# Editing a minibinder against a Ma-like domain protein

The target was the paraneoplastic antigen Ma-like C-terminal domain-containing protein from Anthozoa.

Target sequence: MTKDQPSTSATSNGPQGPMFTSHFPVPTSMNTKGDQVNNWEFFKQQWCDYEIATGLESGSDKVRMATLRSVMGKDCLQILLNLKLSEEQRDNVDECLKALESYFKPKRNVVYERYIFNTCTQSTDETIDGYVNRLRKHAATCEFGVLTDELIRDRLVLGIREESTKLRLLKEDKLDLNKALNICRSNEIASSQLKAISQDNKTGKEEVRVIQKTRNKTRNNK

Starting minibinder: NNSSSSISVVSLASFALAMLEHLKKKGKMSDEQIRRDEREVRAALAAGDRKGLRRIAERLLRKSQ

The predicted pose of the binder on its target:
Amino acid sequence: MTKDQPSTSATSNGPQGPMFTSHFPVPTSMNTKGDQVNNWEFFKQQWCDYEIATGLESGSDKVRMATLRSVMGKDCLQILLNLKLSEEQRDNVDECLKALESYFKPKRNVVYERYIFNTCTQSTDETIDGYVNRLRKHAATCEFGVLTDELIRDRLVLGIREESTKLRLLKEDKLDLNKALNICRSNEIASSQLKAISQDNKTGKEEVRVIQKTRNKTRNNK
Amino acid sequence: NNSSSSISVVSLASFALAMLEHLKKKGKMSDEQIRRDEREVRAALAAGDRKGLRRIAERLLRKSQ
């Protein structure tokens, strides 16, 4: 039993259809300016609640669509009319909501997600494989499509910490993501081996700590 | 048609322009040098000159060290 529906209070009066339609607020029109993602989520929630409260969801598709168009607001309606939808889709509330969601949400989410991806750099204590895994995670929401591996490759080359490896990668004439990763892994191993040799040579001196301990670097050794 | 096997011209141009801004803020390049290199980056991008953009990016990266 839901808290929203006191269907048990009055037998013939309570369940007799849209007694809530006159008391339930019509949704506020969709605000297409400003934060479109939040505004869309707010409008969609209001519409869903309105549909449930008024019993509209059990009506014909044409009545449902006419009601949606009447409450969504002029600017949102103009956007819907300009979308490339079939006549069947235009009479279907779910298809129209899906198309509007794709219009409003991916623009903001994709631009922001691409900004996050394009500012992603390797952290001081992060392995190459860890960095690439973060890049793949961010890329998953960027809608790069078939360019995904190429854009990950490019960001890897430009965002790794090791400047000598970056220069090495920039000089490659033919570079796919797998080759870039192999070069980075090989240089990471070489760098680790040089660090181990340096620590052995300086075990009795504090200079190793000064070189290894900076704000931009995580000191993983003693 | 080998663009998929090489770093894109857009990525290289974006990197080069970011490096120029960085070098400008650090005072490592004069305003005249910055303007000259910006023109070179934009011309190479418009021409699709990946090799030229790569050389610019390498040069700027070396200057940042």
């Amino acid at each position: 039993m839901t808290k929203d529906q006191p269907s048990t209070s009055a037998t013939s009066n309570g369940p007799q259809g849209p007694m809530f339609t006159s008391h339930f607020p019509v949704p506020t029109s969709m605000n297409t300016k400003g934060d479109q993602v939040n505004n869309w989520e707010f409008f969609k929630q209001q519409w869903c609640d309105y549909e449930i409260a008024t019993g509209l969801e059990s009506g014909s598709d044409k009545v449902r669509m006419a009601t949606l168009r009447s409450v969504m607001g002029k600017d949102c309606l103009q956007i819907l009319l300009n979308l490339k939808l079939s006549e069947e889709q235009r009479d279907n509330v779910d298809e129209c909501l899906k198309a509007l969601e794709s219009y409003f949400k991916p623009k903001r989410n994709v631009v922001y997600e691409r900004y996050i991806f394009n500012t992603c750099t390797q952290s001081t204590d992060e392995t190459i494989d860890g960095y690439v895994n973060r890049l793949r995670k961010h890329a998953a929401t960027c809608e790069f499509g078939v360019l995904t591996d190429e854009l990950i490759r490019d960001r890897l080359v430009l965002g790794i910490r090791e400047e000598s490896t970056k220069l090495r990668l920039l000089k490659e004439d033919k570079l796919d993501l797998n080759k870039a990763l192999n070069i980075c892994r090989s240089n990471e191993i070489a760098s680790s081996q040089l660090k181990a040799i340096s620590q052995d040579n300086k075990t009795g001196k504090e200079e190793v700590r000064v070189i290894q301990k900076t704000r931009n670097k995580t000191r993983n050794n003693k | 048609n080998n663009s998929s096997s090489s770093i894109s011209v857009v990525s290289l141009a974006s990197f080069a322009l970011a490096m120029l801004e960085h070098l400008k803020k650090k005072g490592k390049m004069s305003d005249e040098q910055i303007r000259r290199d910006e023109r070179e980056v934009r011309a190479a991008l418009a021409a699709g000159d990946r090799k030229g953009l790569r050389r610019i990016a390498e040069r700027l990266l070396r200057k940042s060290q």

All structures, and the effect of every edit, were predicted by computation rather than measured.

## Ser8Glu

The first candidate put a negative charge at Ser8, in the binder's N-terminal loop. The starting design, which served as the initial baseline, had no reliable placement on the target, so the serine had no assignable contacts. The prediction placed Ser8Glu below the baseline, and it was discarded. The candidate's placement was also uncertain, leaving the result unexplained.

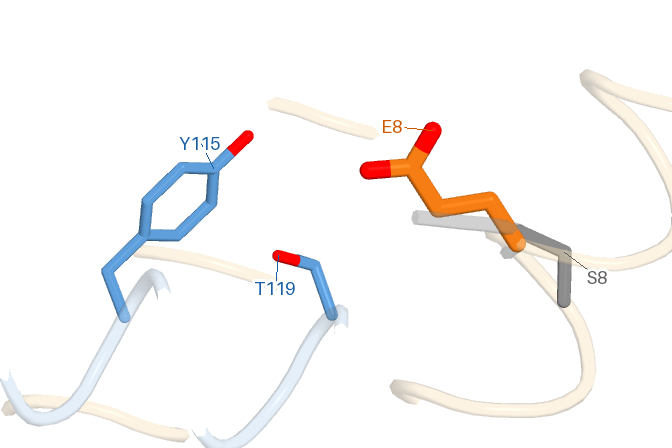
Ser8Glu, with the old side chain in gray, the new one in orange, and target Tyr115 and Thr119 in blue. Each close-up shows one of several predicted models, with close polar atoms joined by dashes; some don't hold up in repeat predictions, and the text doesn't count them.

## Ser5Asn, Ser6Gly and Phe15Pro

Two loop serines were changed along with Phe15 in the binder's first helix, none with known partners. In sum, the edits were a predicted setback, and the binding mode remained unresolved. Proline may have disrupted the helix, although its effect was not isolated.

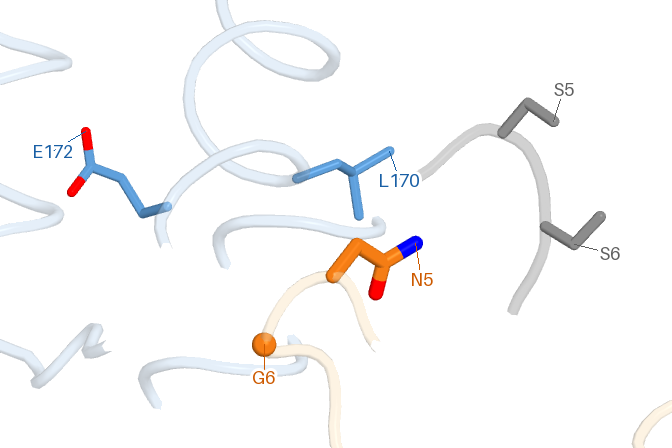
Ser5Asn and Ser6Gly, with target Leu170 and Glu172.

## Ser3Asp, Ser5Trp and Leu12Lys

This candidate gave the loop an acid and a large aromatic ring, and the first helix a lysine, again at positions without assignable contacts. The combination impaired predicted binding. No dependable complex emerged to show why.

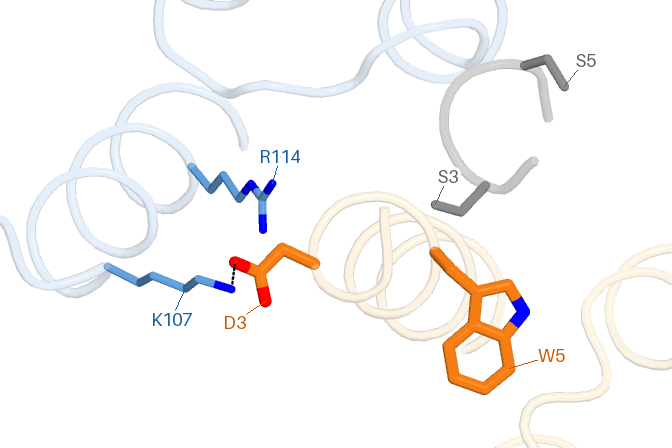
Ser5Trp and Ser3Asp, with target Lys107 and Arg114.

## Ser5Tyr, Ile7Asn and Ser11Ala

Still on the unplaced starting design, these edits enlarged loop position 5, made position 7 polar and removed a hydroxyl from the first helix. Together they were predicted to weaken binding. The geometry stayed too uncertain to interpret, and the starting design remained the baseline.

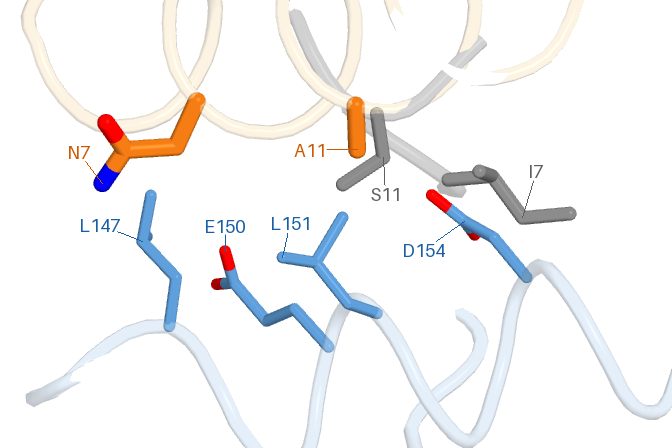
Ile7Asn and Ser11Ala, with target Leu147, Glu150, Leu151 and Asp154.

## Glu58Met

Glu58, in the binder's third helix and without defined partners, was exchanged for a flexible, nonpolar methionine. Modelling placed Glu58Met above the baseline, and it was carried forward. The binder now adopted a credible position, with Met58 resting against target Leu167, Leu170 and Lys171. Two leucines and the hydrocarbon stem of a lysine offer a greasy surface, which probably accommodated methionine more readily than a carboxylate that is costly to strip of water.

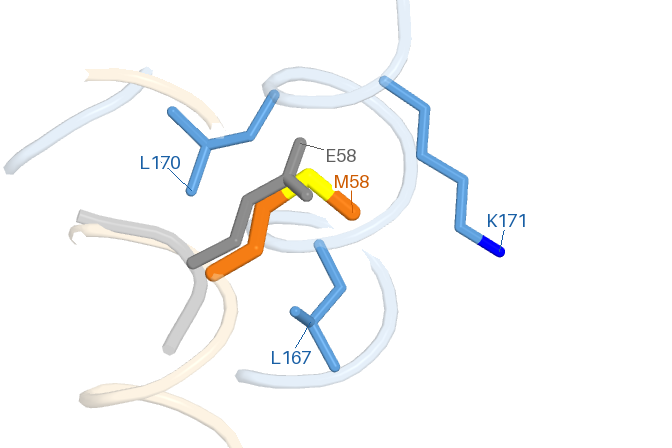
Glu58Met, with target Leu167, Leu170 and Lys171.

## Lys51Arg, Leu61Arg and Arg62Met

All three edits fell in the third helix. Binder Lys51 had grazed target Asp173, and binder Leu61 had lain against target Glu163, Lys166 and Leu167. Binder Arg62 had touched target Leu167, close to the like charge of Lys171. The computed result was a large setback, and the binder no longer had a reliable placement. Forcing a charge into the packed site at position 61 was a plausible cause, though the other edits could have contributed.

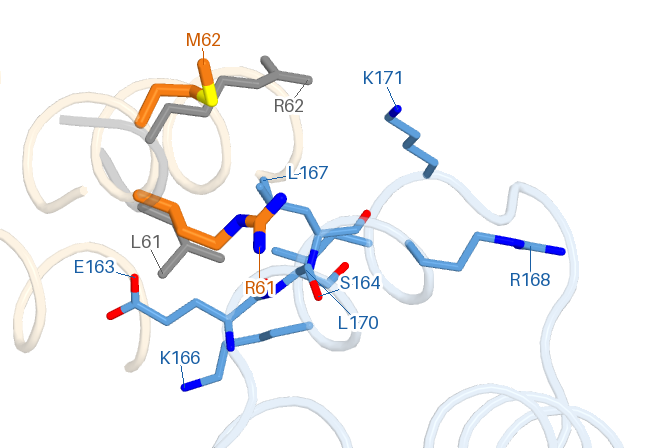
Leu61Arg and Arg62Met, with target residues including Glu163, Lys166, Leu167 and Lys171.

## Ser4Thr

Ser4 in the binder's loop had hydrogen-bonded to target Glu150 and, through its backbone, to target Arg153. Replacing it with threonine hardly moved predicted binding, and the baseline was retained. Thr4 made no persistent contact with the target, suggesting that these bonds contributed little in this design.

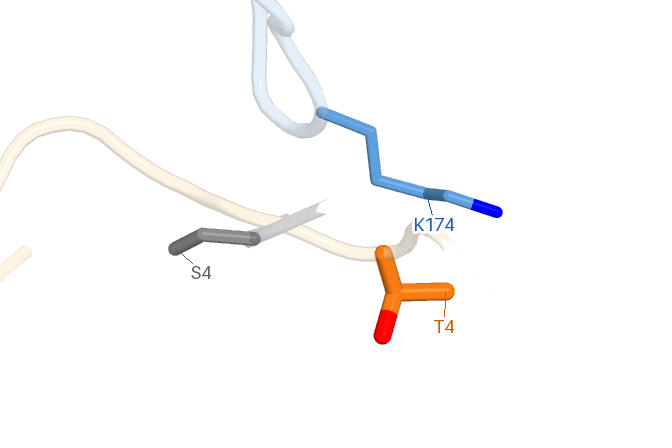
Ser4Thr, with target Lys174.

## Arg54Leu

Arg54, in the binder's third helix, had donated a hydrogen bond to the backbone of target Leu170 and formed a salt bridge with target Asp173. Arg54Leu was predicted to weaken binding greatly and was dropped. The complex became ill-defined. Leucine can supply neither interaction, so a long, positive side chain probably helped to anchor the binder where the target helix ends.

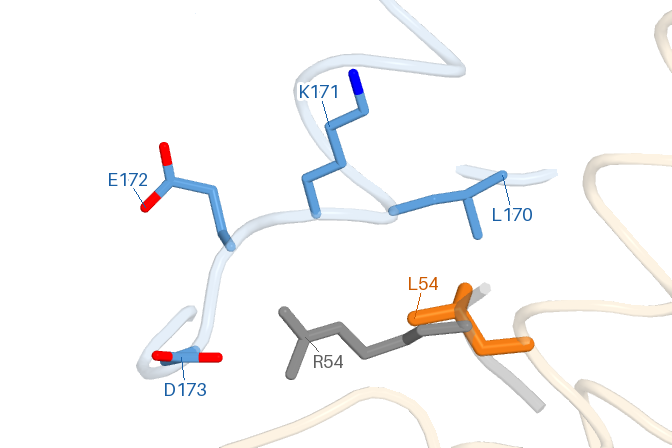
Arg54Leu, with target Leu170, Lys171, Glu172 and Asp173.

## Phe15Leu

In the binder's first helix, Phe15 had leaned on target Leu158 and Lys166. The prediction ranked Phe15Leu above the baseline, and the edit was kept. Leu15 still touched target Leu158 but met Leu170 in place of Lys166, perhaps because a smaller aliphatic side chain fitted better between the two leucines. Elsewhere, binder Ser64 took over from Gln65 in hydrogen-bonding to target Glu163, and binder Ser4 lost its bond to target Glu150.

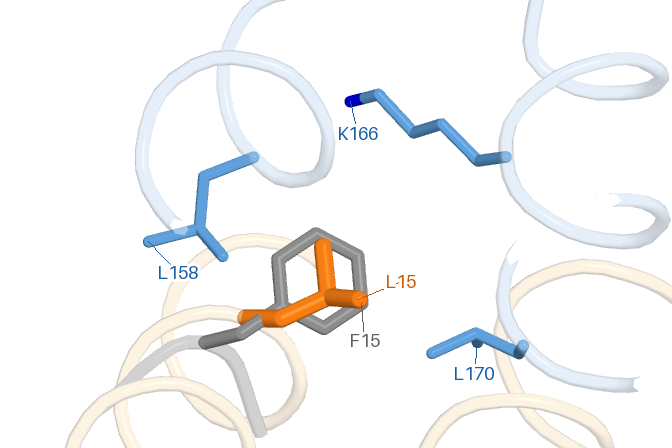
Phe15Leu, with target Leu158, Lys166 and Leu170.

## Ser6Tyr

Binder Ser6, in the loop, had made one hydrogen bond from its backbone to target Arg153 and another to the backbone of target Asp173. Ser6Tyr amounted to a large predicted setback and was not adopted. The candidate could not be placed with confidence. The loop may have depended on the bond to Asp173 in this particular baseline, but there were no new contacts against which to test that idea.

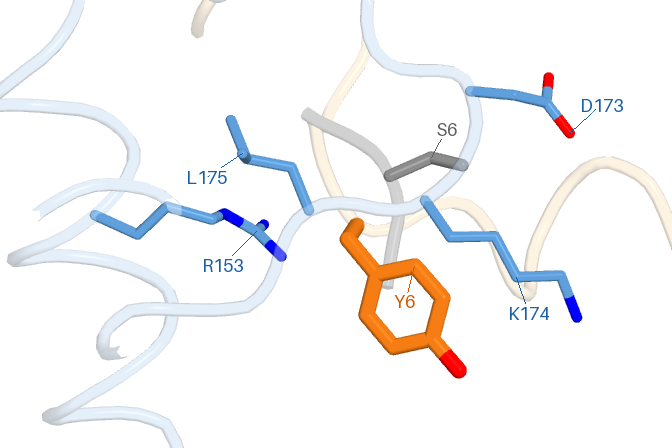
Ser6Tyr, with target Arg153, Asp173, Lys174 and Leu175.

## Ser4Pro, Ser5Asn and His22Lys

In the binder's loop, the backbone of Ser4 had bonded to target Arg153, while Ser5 had touched target Lys174 and paired backbone to backbone with target Leu175. Binder His22, in the first helix, had only brushed target Glu163. The three edits together improved predicted binding and gave the new baseline.

Pro4 kept the backbone bond and added packing against target Glu150, Asn5 preserved the serine's contacts, and Lys22 lay against target Glu163 in a salt bridge. The new charge pair and a stiffer loop were both plausible contributors, but their effects could not be separated.

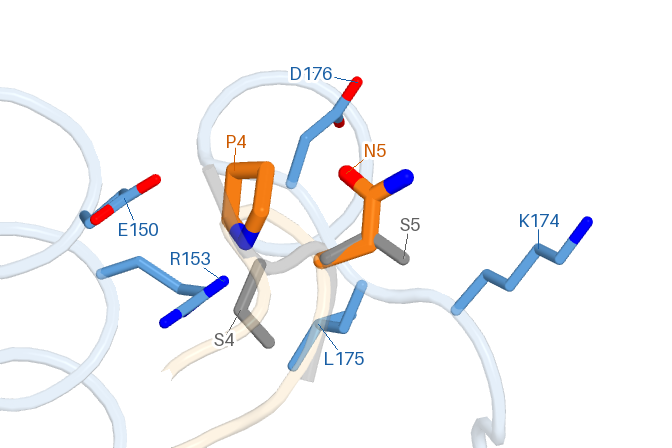
Ser5Asn and Ser4Pro, with target Glu150, Arg153, Lys174, Leu175 and Asp176.

## Leu12Tyr

Leu12, in the binder's first helix, had made only glancing contact with target Leu170. Leu12Tyr was predicted to weaken binding and was set aside. Tyr12 did press against Leu170, as did binder Leu61, while binder Arg54 lost its packing there and gained a hydrogen bond to the backbone of target Lys171. The ring may have crowded its neighbours, although the contacts did not clearly account for the decline.

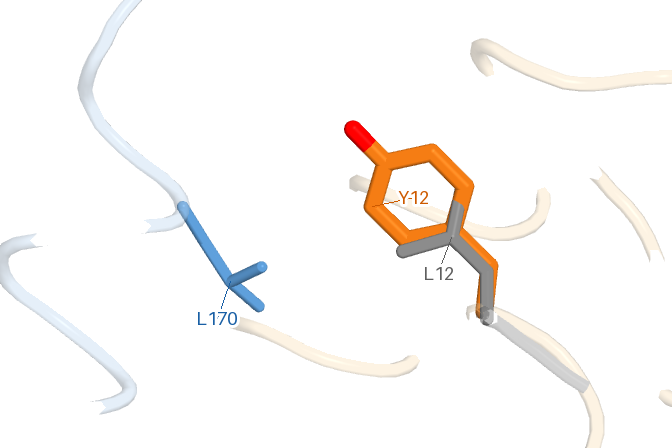
Leu12Tyr, with target Leu170.

## Asn5Ile, Leu15Tyr and Lys22Pro

Binder Asn5 had engaged target Lys174 and Leu175, binder Leu15 had sat against target Leu158 and Leu170, and binder Lys22 had paired with target Glu163. Modelling put the three edits far below the baseline, and none was kept.

Ile5 retained the asparagine's contacts. Tyr15 still touched target Leu158 but traded Leu170 for a hydrogen bond to Lys166, and Pro22 had no lasting partner. Binder Pro4 and Ile7 also lost their packing against target Glu150 and Leu175, respectively. The lost salt bridge, a proline within a helix and a poorer nonpolar fit could each have played a part.

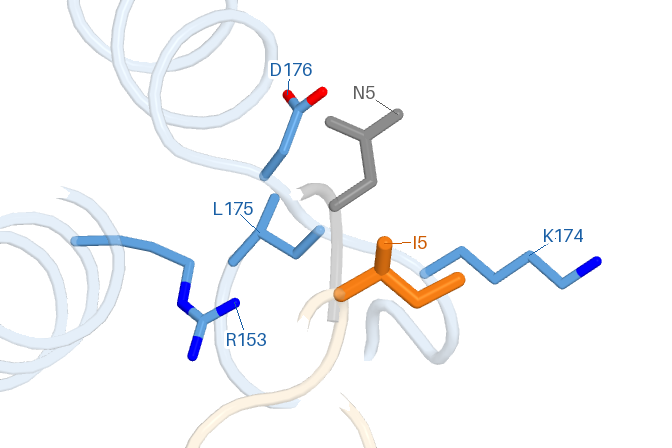
Asn5Ile, with target Arg153, Lys174, Leu175 and Asp176.

## Asn5Asp, Ser6Tyr and Ser11Thr

Binder Asn5 had contacted target Lys174 and Leu175, and binder Ser6 by now held only its backbone bond to target Arg153. Ser11, in the binder's first helix, had touched and hydrogen-bonded to target Asp154. Overall, the candidate was a predicted improvement, and it became the baseline.

All those contacts survived. In addition, Tyr6 lay against target Asp173 and Lys174, Thr11 reached target Leu158, presumably through its extra methyl group, and binder Leu12 settled onto target Leu170. Broader packing may explain the gain, though no single edit could be credited. Ser6Tyr had been strongly unfavorable alone, so its effect apparently depended on context, perhaps on its altered neighbours or on the serine no longer having a bond to Asp173 to lose.

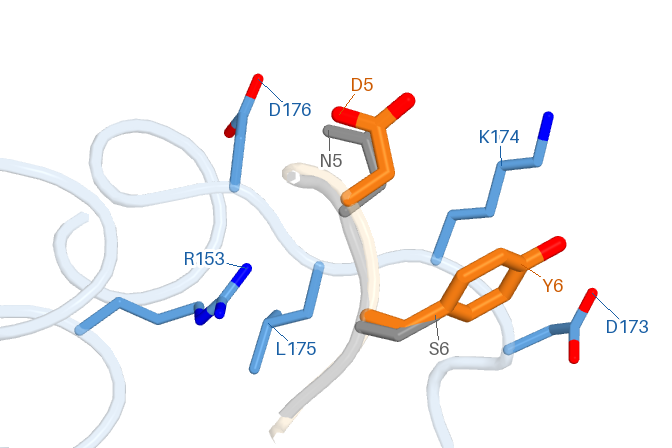
Asn5Asp and Ser6Tyr, with target Arg153, Asp173, Lys174, Leu175 and Asp176.

## Arg54Lys

In this baseline, binder Arg54 rested on target Leu170 and hydrogen-bonded to the backbones of Leu170 and Glu172. Arg54Lys made little difference to computed binding, so arginine stayed. Lys54 reproduced the same contacts. Read alongside Arg54Leu, this suggested that the position needed a long, positive hydrogen-bond donor, which either residue could provide.

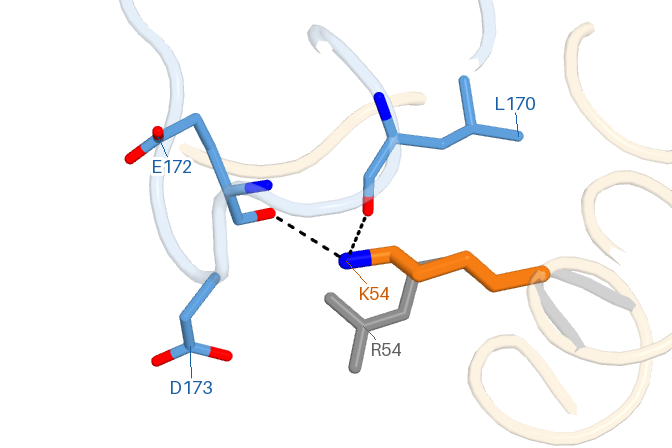
Arg54Lys, with target Leu170, Glu172 and Asp173.

## Asp5Asn, Tyr6Gln and Ile7Val

In the binder's loop, Asp5 had contacted target Lys174 and Leu175, Tyr6 had engaged target Arg153, Asp173 and Lys174, and Ile7 had nestled against target Val157 and Leu175. The edits were predicted to leave binding about unchanged and were not retained.

The backbone bonds at positions 5 and 6 persisted, but Gln6 lacked the ring's packing, and Val7 only skimmed target Arg153, Asp154, Val157 and Leu175. Binder Arg54 also lost its bond to target Glu172. The loop's hold may therefore have rested more on its backbone than on these side chains.

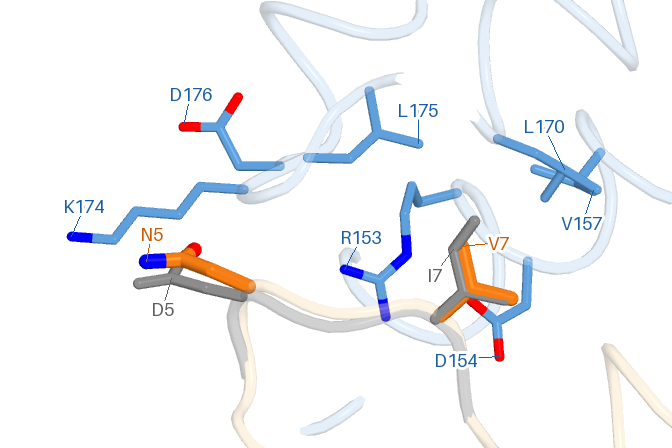
Asp5Asn and Ile7Val, with target residues including Arg153, Asp154, Val157, Lys174 and Leu175.

## The final design

The best design carried Ser4Pro, Ser5Asp, Ser6Tyr, Ser11Thr, Phe15Leu, His22Lys and Glu58Met relative to the start. Its predicted binding was far better, and its interface was modelled with confidence.

Final sequence: NNSPDYISVVTLASLALAMLEKLKKKGKMSDEQIRRDEREVRAALAAGDRKGLRRIAMRLLRKSQ

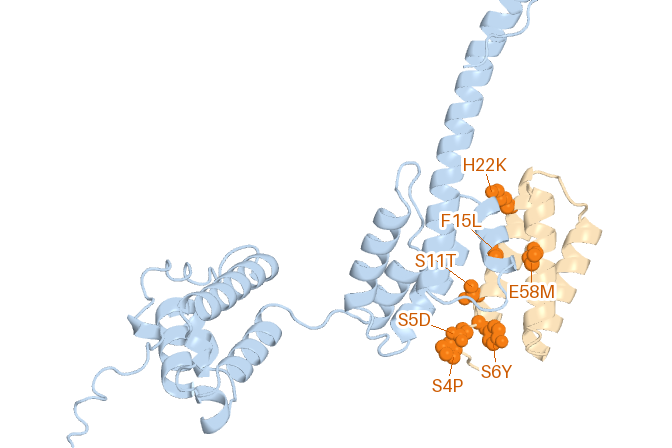
The final complex, with the target in pale blue, the binder in pale orange and side chains that differ from the start as orange spheres.

## What the target wants from a binder

The predictions favored aliphatic side chains over the target's Leu158, Leu167 and Leu170. The clearest evidence came from binder Met58 and Leu15, each a gain as a single edit, with Leu12 and Leu61 covering the same surface. Around that patch, they favored arginine or lysine at binder position 54 to bond with the target backbone. Lys22 facing target Glu163 and Thr11 facing target Asp154 were supported only as parts of combined edits.

In the binder's loop, positions 4, 5, 6 and 8 made backbone hydrogen bonds to target Arg153, Leu175 and Asp154, and several different side chains were compatible with those bonds.

The predictions argued against glutamate at binder position 58, leucine at 54 and aromatic rings at 12 or 15, and less directly against a charge at 61 or proline in the first helix. Tyrosine at position 6 was accommodated only alongside other edits, so it should be judged together with the rest of the loop.